# Reading an antibody interface with ribose 5-phosphate isomerase B

The starting design is an antibody Fv whose loops sit across the helices and loops of ribose 5-phosphate isomerase B from Clostridia.

Target sequence: MKIGFGNDHAARGEIRAELMEHLKSRGHEVVDFGYAGEGAADYPVYARKVAHAVLSGEVECGILVCGTGIGMSIAANKVHGIRCAVCPDAYSAEKAREHNNANMIAIGARVVGPESLKVIMDSYLGATYNPKYDHRIAQIAEIEQAGE

Starting design: VH: EVQLVESGAEVKKPGASVKVSCKASGYDFTDFLIHWVRQAPGQRLEWMGWISPEEGVIKYSQKFQDRVTITRDTSASTAYMELSSLRSEDTAIYYCARIIAVYLGMKFQNEDEAHSYWGQGTLVTVSS VL: QSALTQPASVSGSPGQSITISCTGTSSDVGGYRYVSWFQQHPGKAPKLMLYDVSKRPSGVSSRFSGSKSGNTASLTISGLQAEDEADYYCSSNYGLINWVFGGGTKLTVL

Predicted starting complex, target first:
Amino acid sequence: MKIGFGNDHAARGEIRAELMEHLKSRGHEVVDFGYAGEGAADYPVYARKVAHAVLSGEVECGILVCGTGIGMSIAANKVHGIRCAVCPDAYSAEKAREHNNANMIAIGARVVGPESLKVIMDSYLGATYNPKYDHRIAQIAEIEQAGE
Amino acid sequence: EVQLVESGAEVKKPGASVKVSCKASGYDFTDFLIHWVRQAPGQRLEWMGWISPEEGVIKYSQKFQDRVTITRDTSASTAYMELSSLRSEDTAIYYCARIIAVYLGMKFQNEDEAHSYWGQGTLVTVSS
Amino acid sequence: QSALTQPASVSGSPGQSITISCTGTSSDVGGYRYVSWFQQHPGKAPKLMLYDVSKRPSGVSSRFSGSKSGNTASLTISGLQAEDEADYYCSSNYGLINWVFGGGTKLTVL
């Protein structure tokens, strides 16, 4: 699967490298949108980059990593067409795809350890959407189109 | 095997209504939207709307919303489309379809979910 | 509702490649919308050939490929065969709503 990867400063350095290497070891192609620097990061910038890559078809889905996942998820969800789920556990990650057809997830490097983050990503990537929920996806699209 | 079977061709006068049925088989009827699409002779396909059979949620296209009614009977695995106040320009083939609009990053559990399935089409002729 | 623009006809010889264009606006093809392609033989219902711009349902030949650039989506058929002679329609939608179809392109195999 071709995956857009984005992070903020809470997941810089060894943790981002470890997570991306895990995805590659599972046979995924990873496109790195950053942040690779040393200081604080403007997390909405990187969430937005991954979101647009998902919508353009450059990547098939997006994975965002920050302290809790919350901020990057909020930012990504402002981009029309994005359904970004905060996934604190493997069950949430599986359901994010299966029930809600999340095209992005956000995970928290300060919430769980690196091995749990890997399990969460694998659970999301291994799940398949159930189209019985299509009418709810359409309702989300209607909210976006209305500009509320 | 997934099948959608529509009711037979109809001839109508202007101002009348027509109701086309679409019976689904080979899958759980409540698990997928049923779309209605029409095609006038030599013209493009036009999307009319869909129904979610499980909850009866409906979306109409803006063009048809004042004249089309889409319903279903889950016990009969059947969707219905009724078009009222018929005009000669409503002469067309009316299709029901199970079309999965593909979402970026979607993974299918089985191959029939990625396919489209269409009824045979119902010719409705409106003439004076 | 805006229509997507396709050429009325395209022709090619067996073994050649041909491309059918589908041009819309930034609010349909060029926006963050899903593009699909349907094949329709005379007297038959349409068949989905490509979804999500470039993805094929299982059982669709790899001779069919798709791309999108700006407001234009393209269907390319390589190794053209007599059975490819049909009408081809592009479509776009926004989250299962606001479905728009192109006017269709008649492909003739000479």
């Amino acid at each position: 699967m071709k995956i857009g990867f984005g992070n903020d400063h809470a997941a810089r350095g060894e943790i981002r490298a470890e997570l991306m290497e895990h995805l590659k070891s599972r046979g995924h192609e990873v496109v790195d949108f950053g942040y690779a620097g040393e200081g604080a990061a403007d997390y909405p910038v990187y969430a937005r980059k991954v979101a647009h890559a998902v919508l353009s078809g450059e990547v098939e889905c997006g994975i965002l990593v920050c302290g809790t996942g919350i901020g990057m998820s909020i930012a990504a969800n402002k981009v029309h067409g994005i359904r970004c789920a905060v996934c604190p556990d493997a069950y949430s990650a599986e359901k994010a795809r299966e029930h809600n057809n999340a095209n992005m997830i956000a995970i928290g490097a300060r919430v769980v350890g690196p091995e749990s983050l890997k399990v969460i990503m694998d659970s999301y990537l291994g799940a398949t959407y159930n189209p019985k929920y299509d009418h709810r996806i359409a309702q989300i699209a209607e909210i976006e189109q209305a500009g509320e | 095997e997934v099948q959608l079977v529509e009711s037979g061709a109809e001839v109508k006068k202007p101002g009348a209504s027509v109701k086309v049925s679409c019976k689904a088989s080979g899958y759980d009827f409540t698990d997928f939207l049923i779309h209605w699409v029409r095609q006038a002779p030599g013209q493009r396909l036009e999307w009319m709307g869909w129904i979610s059979p499980e909850e009866g949620v409906i979306k109409y296209s803006q063009k048809f919303q004042d004249r089309v009614t889409i319903t279903r009977d889950t016990s009969a695995s059947t969707a219905y489309m009724e078009l009222s106040s018929l005009r000669s320009e409503d002469t067309a083939i009316y299709y029901c379809a199970r079309i999965i609009a593909v979402y970026l990053g979607m993974k299918f559990q089985n191959e029939d979910e990625a396919h489209s399935y269409w009824g045979q089409g119902t010719l409705v002729t409106v003439s004076s | 509702q805006s229509a997507l623009t396709q050429p009325a006809s395209v022709s090619g010889s067996p073994g050649q490649s041909i491309t059918i264009s589908c041009t819309g606006t930034s609010s349909d093809v060029g926006g963050y919308r899903y593009v699909s392609w349907f094949q329709q033989h005379p007297g038959k219902a349409p068949k989905l050939m490509l979804y999500d711009v470039s993805k094929r349902p299982s059982g669709v030949s790899s001779r069919f490929s798709g791309s999108k650039s700006g407001n234009t989506a393209s269907l390319t058929i390589s190794g053209l065969q007599a059975e490819d002679e049909a009408d081809y329609y592009c479509s776009s939608n926004y989250g299962l709503i606001n479905w728009v179809f192109g006017g269709g392109t008649k492909l003739t195999v000479l």

All structures and outcomes here come from computation, not from experiment. Binder residues carry HC (heavy chain) or LC (light chain), and unprefixed residues belong to the target. Numbering runs sequentially along each chain.

CDR-H2 surrounds His135, CDR-L3 lies along the helix from Asp134 to Gln145, and CDR-H3 reaches across to Leu55 and Glu60. Each candidate is made from, and compared with, the template: the best design so far.

## HC glutamate 55 to leucine, LC tyrosine 94 to glycine, LC isoleucine 97 to proline

HC Glu55 hydrogen-bonds to His135 and forms a salt bridge with Arg136. In CDR-L3, LC Tyr94 bonds to Glu144, and LC Ile97 rests on Ala141 and Glu142. What follows from replacing them?

Result: Predicted binding is greatly reduced, and no reliable pose emerges. Losing polar anchors while reshaping a loop is a plausible cause.

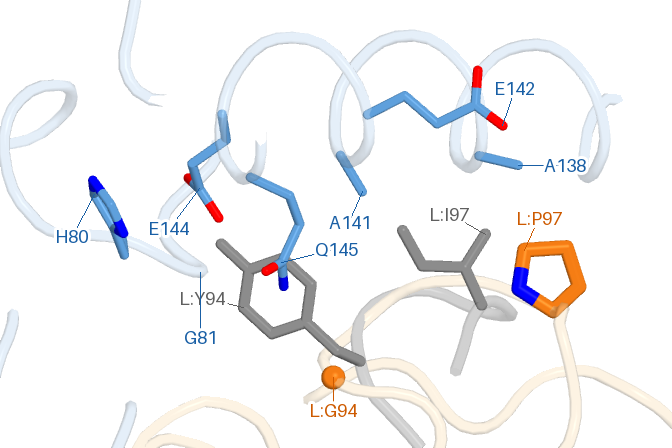
LC tyrosine 94 to glycine and isoleucine 97 to proline near Ala141 and Glu144, with old side chains gray, new ones orange and target residues blue. Only one of the repeated predictions is pictured each time, with dashes for its possible hydrogen bonds; the description keeps to bonds found in a majority of the models.

## HC aspartate 31 to asparagine, HC lysine 107 to proline

In CDR-H1, HC Asp31 bonds backbone to backbone with Lys132. In CDR-H3, HC Lys107 touches Thr128 and bonds to the Leu125 backbone. How does this pair fare?

Result: The candidate is predicted to bind better and becomes the template. HC Asn31 keeps the backbone bond, while HC Pro107 meets Met1. Proline may steady the loop, though neither substitution is tested alone.

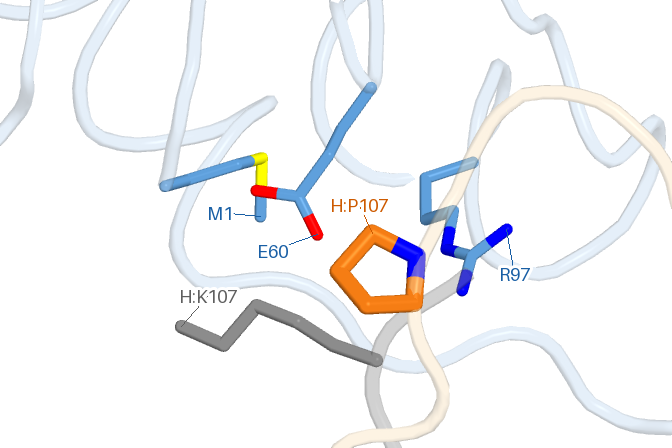
HC lysine 107 to proline near Met1, Glu60 and Arg97, with the old binder overlaid on the new pose.

## HC leucine 104 to phenylalanine, LC glycine 95 to leucine, LC tryptophan 99 to histidine

HC Leu104 grazes Gly81, Arg83 and Asn103, LC Gly95 grazes Ala141, and LC Trp99 has no lasting contact. What do the new side chains bring?

Result: Predicted binding is improved, and all three enter the template. HC Phe104 lies against Leu55 and Gly81, its backbone bonding to Asn103. LC Leu95 covers Ala141, while LC His99 stays uninvolved. Fuller nonpolar packing probably helps.

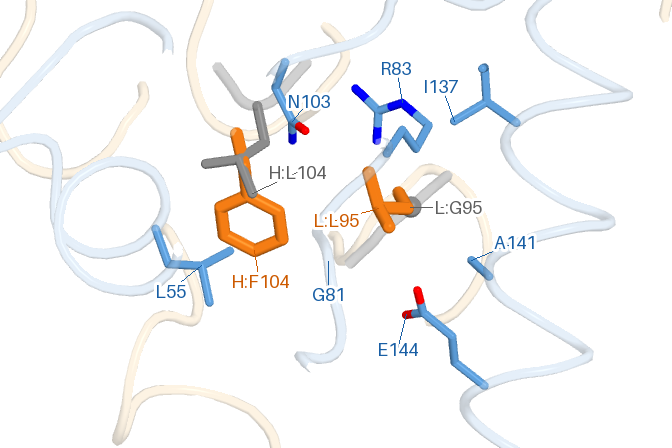
HC leucine 104 to phenylalanine and LC glycine 95 to leucine near Leu55, Gly81 and Ala141.

## HC serine 52 to glutamate, HC glutamate 55 to isoleucine

Both CDR-H2 residues hydrogen-bond to His135, and HC Glu55 also pairs with Arg136. What happens when the acid moves to position 52?

Result: The candidate scores far below the template. Both replacements touch His135, but the hydrogen bonds and salt bridge vanish. Contact alone seems insufficient here.

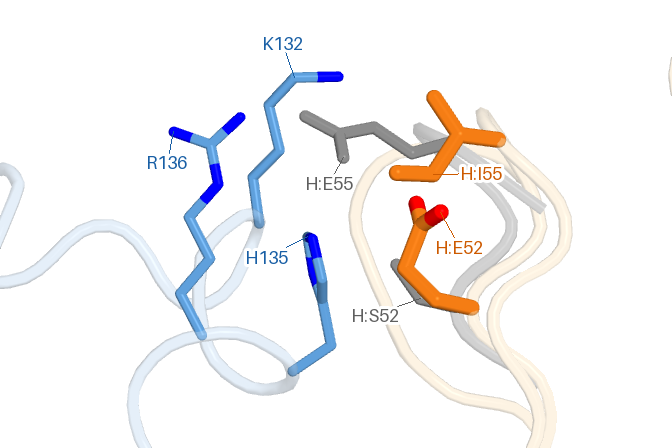
HC serine 52 to glutamate and glutamate 55 to isoleucine beside His135 and Arg136.

## HC glutamate 54 to aspartate, HC alanine 114 to lysine

HC Glu54 in CDR-H2 now simply leans on Lys132, while HC Ala114 in CDR-H3 has no persistent contact. Do a shorter acid and an added base matter?

Result: The pair is predicted to be helpful and is carried forward. HC Asp54 forms a salt bridge with Lys132, perhaps because its charge is better placed. HC Lys114 stays off the target, though an indirect contribution is possible.

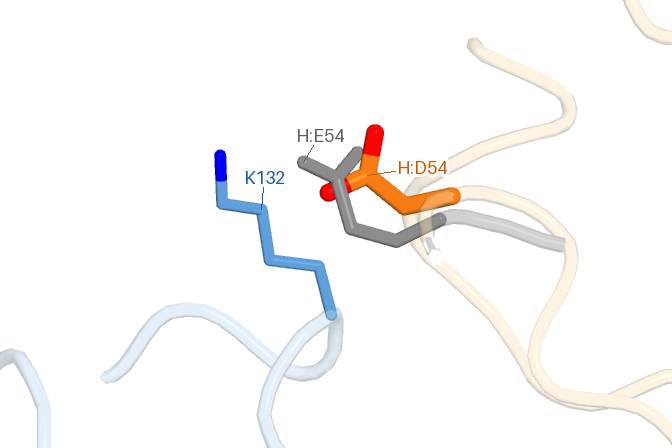
HC glutamate 54 to aspartate beside Lys132.

## HC asparagine 31 to aspartate, HC tyrosine 103 to asparagine, LC isoleucine 97 to tyrosine

HC Asn31 bonds to the Lys132 backbone. HC Tyr103 in CDR-H3 packs against Tyr129 and hydrogen-bonds to Asp134, while LC Ile97 spans Ala138 to Gln145. What does this combination do?

Result: It is predicted to weaken binding sharply. HC Asp31 keeps its bond, but HC Asn103 has only a backbone bond to Asn101, and LC Tyr97 touches only Glu142. Both probably fit less closely.

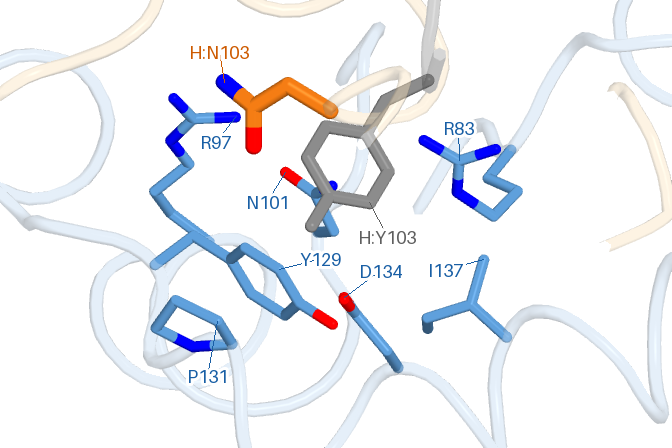
HC tyrosine 103 to asparagine near Asn101, Tyr129 and Asp134.

## HC phenylalanine 104 to glycine, HC methionine 106 to phenylalanine, HC glutamine 109 to proline

Along CDR-H3, HC Phe104 covers Leu55 and Gly81, HC Met106 nestles among Met1, Cys61, Arg97 and Tyr124, and HC Gln109 touches Thr128. How does the loop respond?

Result: The candidate is predicted to bind much worse. HC Gly104 disengages, HC Phe106 misses Cys61, and HC Pro109 still touches Thr128. Lost packing likely contributes.

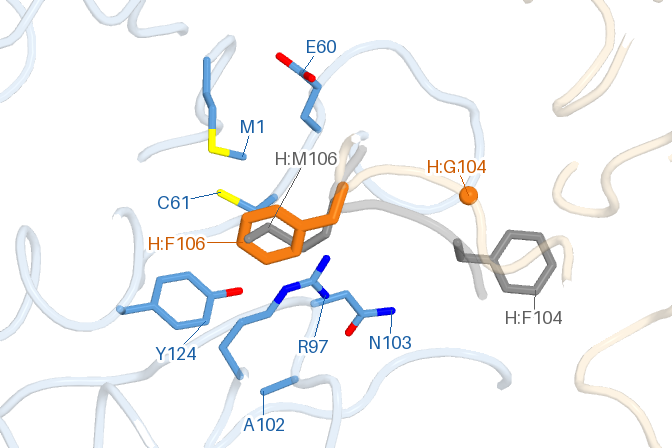
HC methionine 106 to phenylalanine and phenylalanine 104 to glycine near Met1, Arg97 and Tyr124.

## LC leucine 96 to glycine, LC isoleucine 97 to valine

In CDR-L3, LC Leu96 rests on Asp134, and LC Ile97 on Ala138, Ala141, Glu142 and Gln145. What comes of trimming them?

Result: Predicted binding is reduced. LC Gly96 loses contact and LC Val97 no longer reaches Ala138, suggesting that this helix rewards fuller coverage.

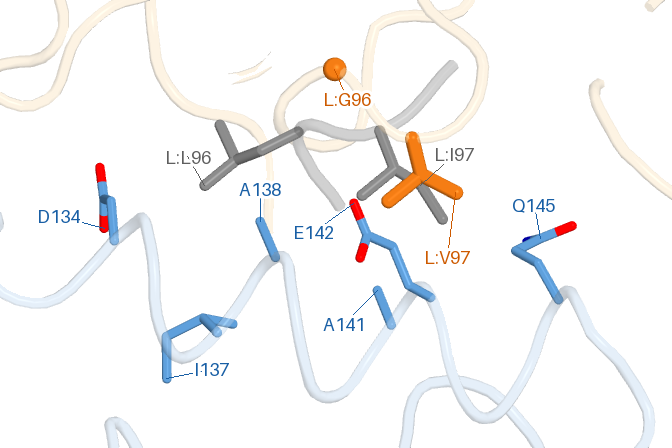
LC isoleucine 97 to valine and leucine 96 to glycine along Asp134, Ala138 and Ala141.

## HC phenylalanine 104 to glycine, LC glycine 30 to arginine

HC Phe104 contacts Leu55, Gly81 and Asn103, whereas LC Gly30 in CDR-L1 has no regular partner. What is the effect of moving bulk between these sites?

Result: The candidate scores below the template. HC Gly104 retains the backbone bond to Asn103 but loses the packing, and LC Arg30 finds no partner. Both candidates with HC Gly104 thus hint that the ring matters.

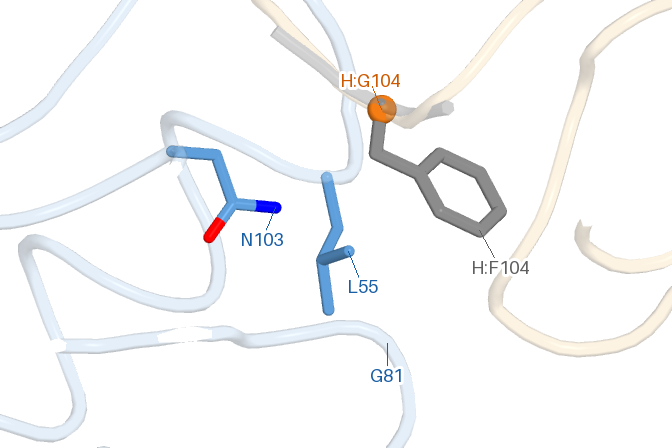
HC phenylalanine 104 to glycine near Leu55, Gly81 and Asn103.

## HC threonine 30 to tryptophan, HC leucine 33 to asparagine, HC tyrosine 103 to glutamine

In CDR-H1, HC Thr30 brushes Lys132 and HC Leu33 sits against Asp134, which HC Tyr103 also engages. How do a large ring and two amides fare?

Result: They are predicted to be very harmful, leaving no dependable pose. Disturbed packing around Asp134 is one possible reason.

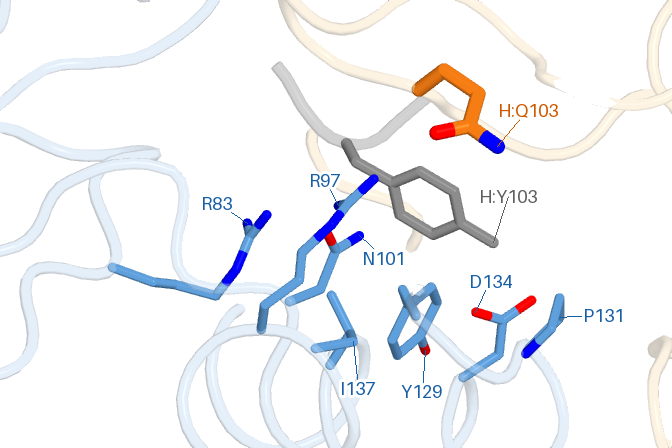
HC tyrosine 103 to glutamine near Tyr129 and Asp134, with the candidate overlaid on the template's pose.

## HC serine 52 to leucine, HC proline 107 to tryptophan, LC tyrosine 94 to threonine

HC Ser52 bonds to His135. HC Pro107 touches Glu60, its backbone bonding to Arg97, and LC Tyr94 bonds to Glu144 and the Gly81 backbone. What does redistributing bulk do?

Result: Predicted binding is much reduced. The pose shifts, and HC Trp107 gains contacts including Cys61 and Tyr124. However, HC Leu52 moves to Lys132 and LC Thr94 merely skims Glue142's side of the helix, so the lost hydrogen bonds may outweigh the new packing.

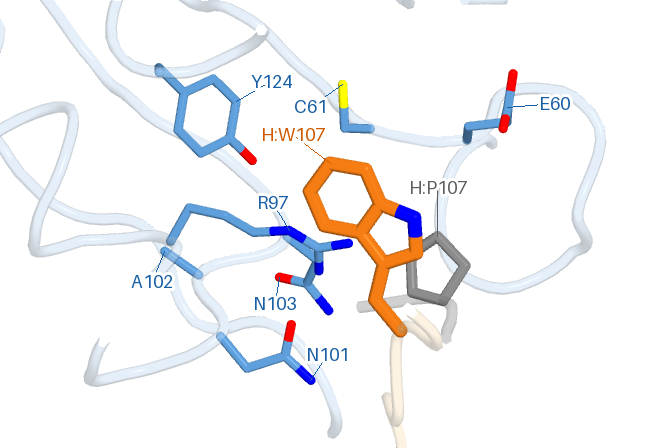
HC proline 107 to tryptophan near Cys61, Arg97 and Tyr124, with the old binder overlaid on the new pose.

## HC asparagine 31 to tyrosine, HC proline 107 to alanine

HC Asn31 holds the Lys132 backbone, and HC Pro107 meets Glu60 and Arg97. What happens when one grows and the other shrinks?

Result: The candidate is predicted to bind worse. HC Tyr31 keeps the bond and adds contact with Asn130, but HC Ala107 only brushes Glu60 and Arg97. CDR-H3 may need proline's shape.

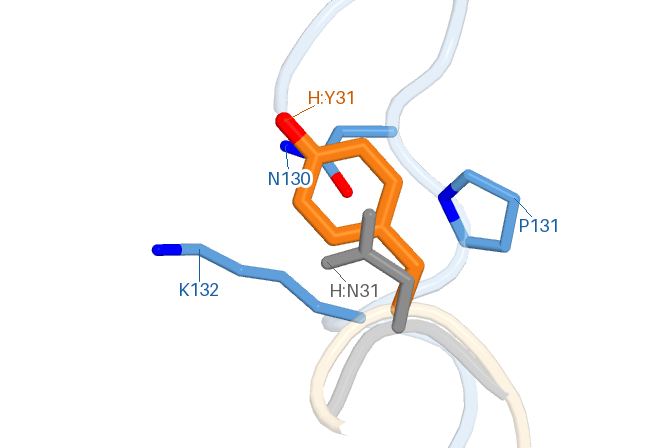
HC asparagine 31 to tyrosine near Asn130, Pro131 and Lys132.

## HC glutamate 55 to aspartate, HC tyrosine 103 to phenylalanine

HC Glu55 engages His135 and Arg136, while HC Tyr103 packs against Tyr129 and bonds to Asp134 and, through its backbone, Arg83. How do their close chemical relatives compare?

Result: The candidate scores far below the template. HC Asp55 preserves both interactions. HC Phe103 touches Asp134 and Ile137 but loses the hydrogen bonds and Tyr129, making the missing hydroxyl the likelier cause.

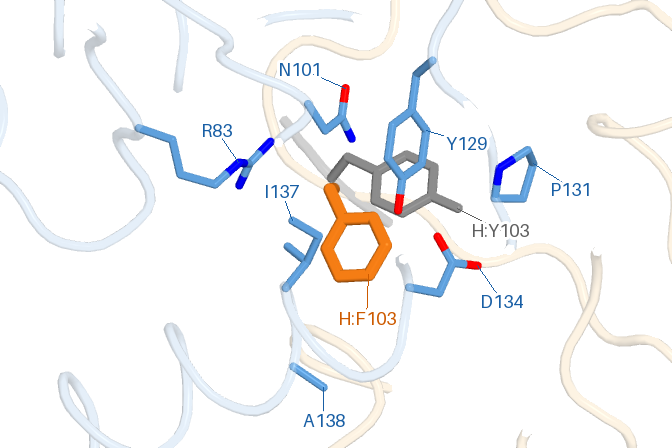
HC tyrosine 103 to phenylalanine near Tyr129, Asp134 and Ile137.

## HC tyrosine 103 to lysine, HC methionine 106 to glycine, LC tyrosine 32 to glycine

HC Tyr103 bonds to Asp134, and HC Met106 lies between Met1 and Tyr124. LC Tyr32 in CDR-L1 bonds to His52 and covers Leu55 and Ser56. What do a positive charge and two glycines offer?

Result: They are predicted to weaken binding greatly. HC Lys103 touches Tyr129 without pairing with Asp134, and both glycines make only glancing contact. The losses are probably cumulative.

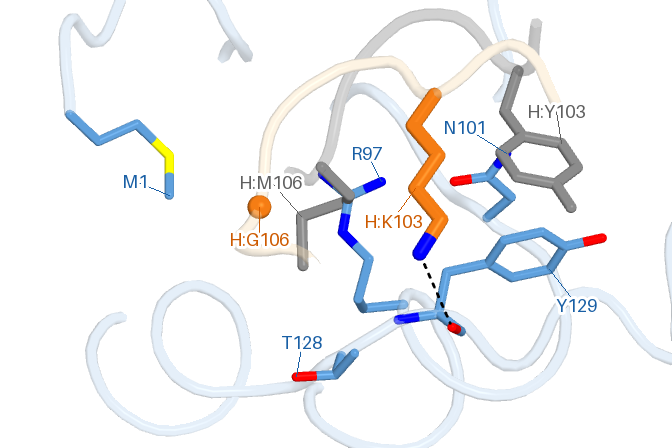
HC tyrosine 103 to lysine and methionine 106 to glycine near Met1, Arg97 and Tyr129, with the old binder overlaid on the new pose.

## HC glycine 105 to lysine, HC glutamine 109 to asparagine, LC asparagine 98 to serine

HC Gly105 passes close to Val54, Glu60 and Asn103. HC Gln109 touches Thr128, and LC Asn98 bonds to Gln145. How does the interface take these substitutions?

Result: The set is predicted to be strongly harmful. HC Lys105 reaches Val54 and Leu55, and HC Asn109 bonds to Ala127 and Thr128. Yet LC Ser98 loses contact, and CDR-H3 loses backbone bonds to Arg83, Asn103 and Glu60, suggesting that lysine displaces the loop.

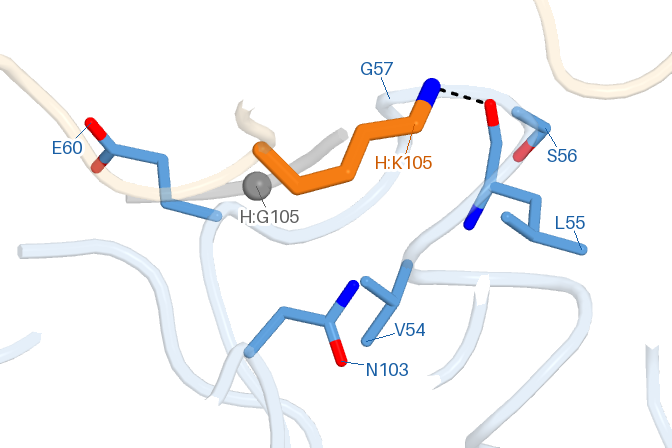
HC glycine 105 to lysine near Val54, Leu55 and Glu60.

## The final design and what the target favors

The best design is predicted to bind far better than the start, with a confidently modelled interface. It carries HC Asn31, Asp54, Phe104, Pro107 and Lys114, plus LC Leu95 and His99.

Final design: VH: EVQLVESGAEVKKPGASVKVSCKASGYDFTNFLIHWVRQAPGQRLEWMGWISPDEGVIKYSQKFQDRVTITRDTSASTAYMELSSLRSEDTAIYYCARIIAVYFGMPFQNEDEKHSYWGQGTLVTVSS VL: QSALTQPASVSGSPGQSITISCTGTSSDVGGYRYVSWFQQHPGKAPKLMLYDVSKRPSGVSSRFSGSKSGNTASLTISGLQAEDEADYYCSSNYLLINHVFGGGTKLTVL

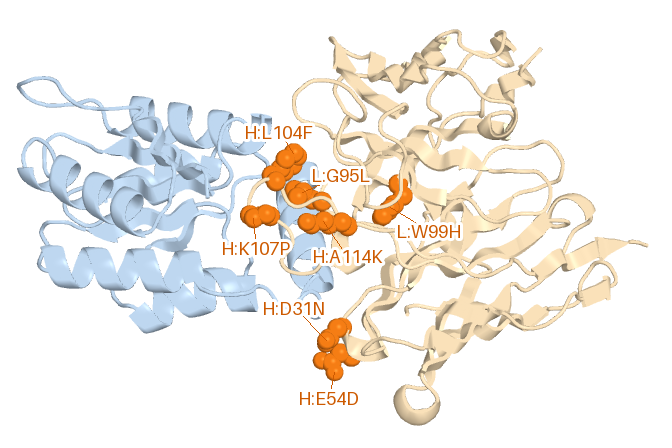
The final complex, with the target pale blue, the binder pale orange and side chains differing from the start as orange spheres.

Because substitutions came in groups, individual preferences are inferences. In CDR-H2, the predictions favor small, polar HC Ser52 at His135, with acidic HC Asp54 and HC Glu55 facing Lys132 and Arg136.

In CDR-H3, they favor the ring and hydroxyl of HC Tyr103 at Tyr129 and Asp134, aromatic HC Phe104 on Leu55, compact HC Gly105, flexible, nonpolar HC Met106 and rigid HC Pro107.

On the light chain, they favor LC Tyr32 at His52 and nonpolar LC Leu95, Leu96 and Ile97 along the helix, flanked by hydrogen bonds from LC Tyr94 to Glu144 and LC Asn98 to Gln145.

They disfavor replacing HC Tyr103, swapping CDR-H2's polar anchors for nonpolar residues, cutting packed side chains back to glycine, and adding bulk at the expense of existing hydrogen bonds.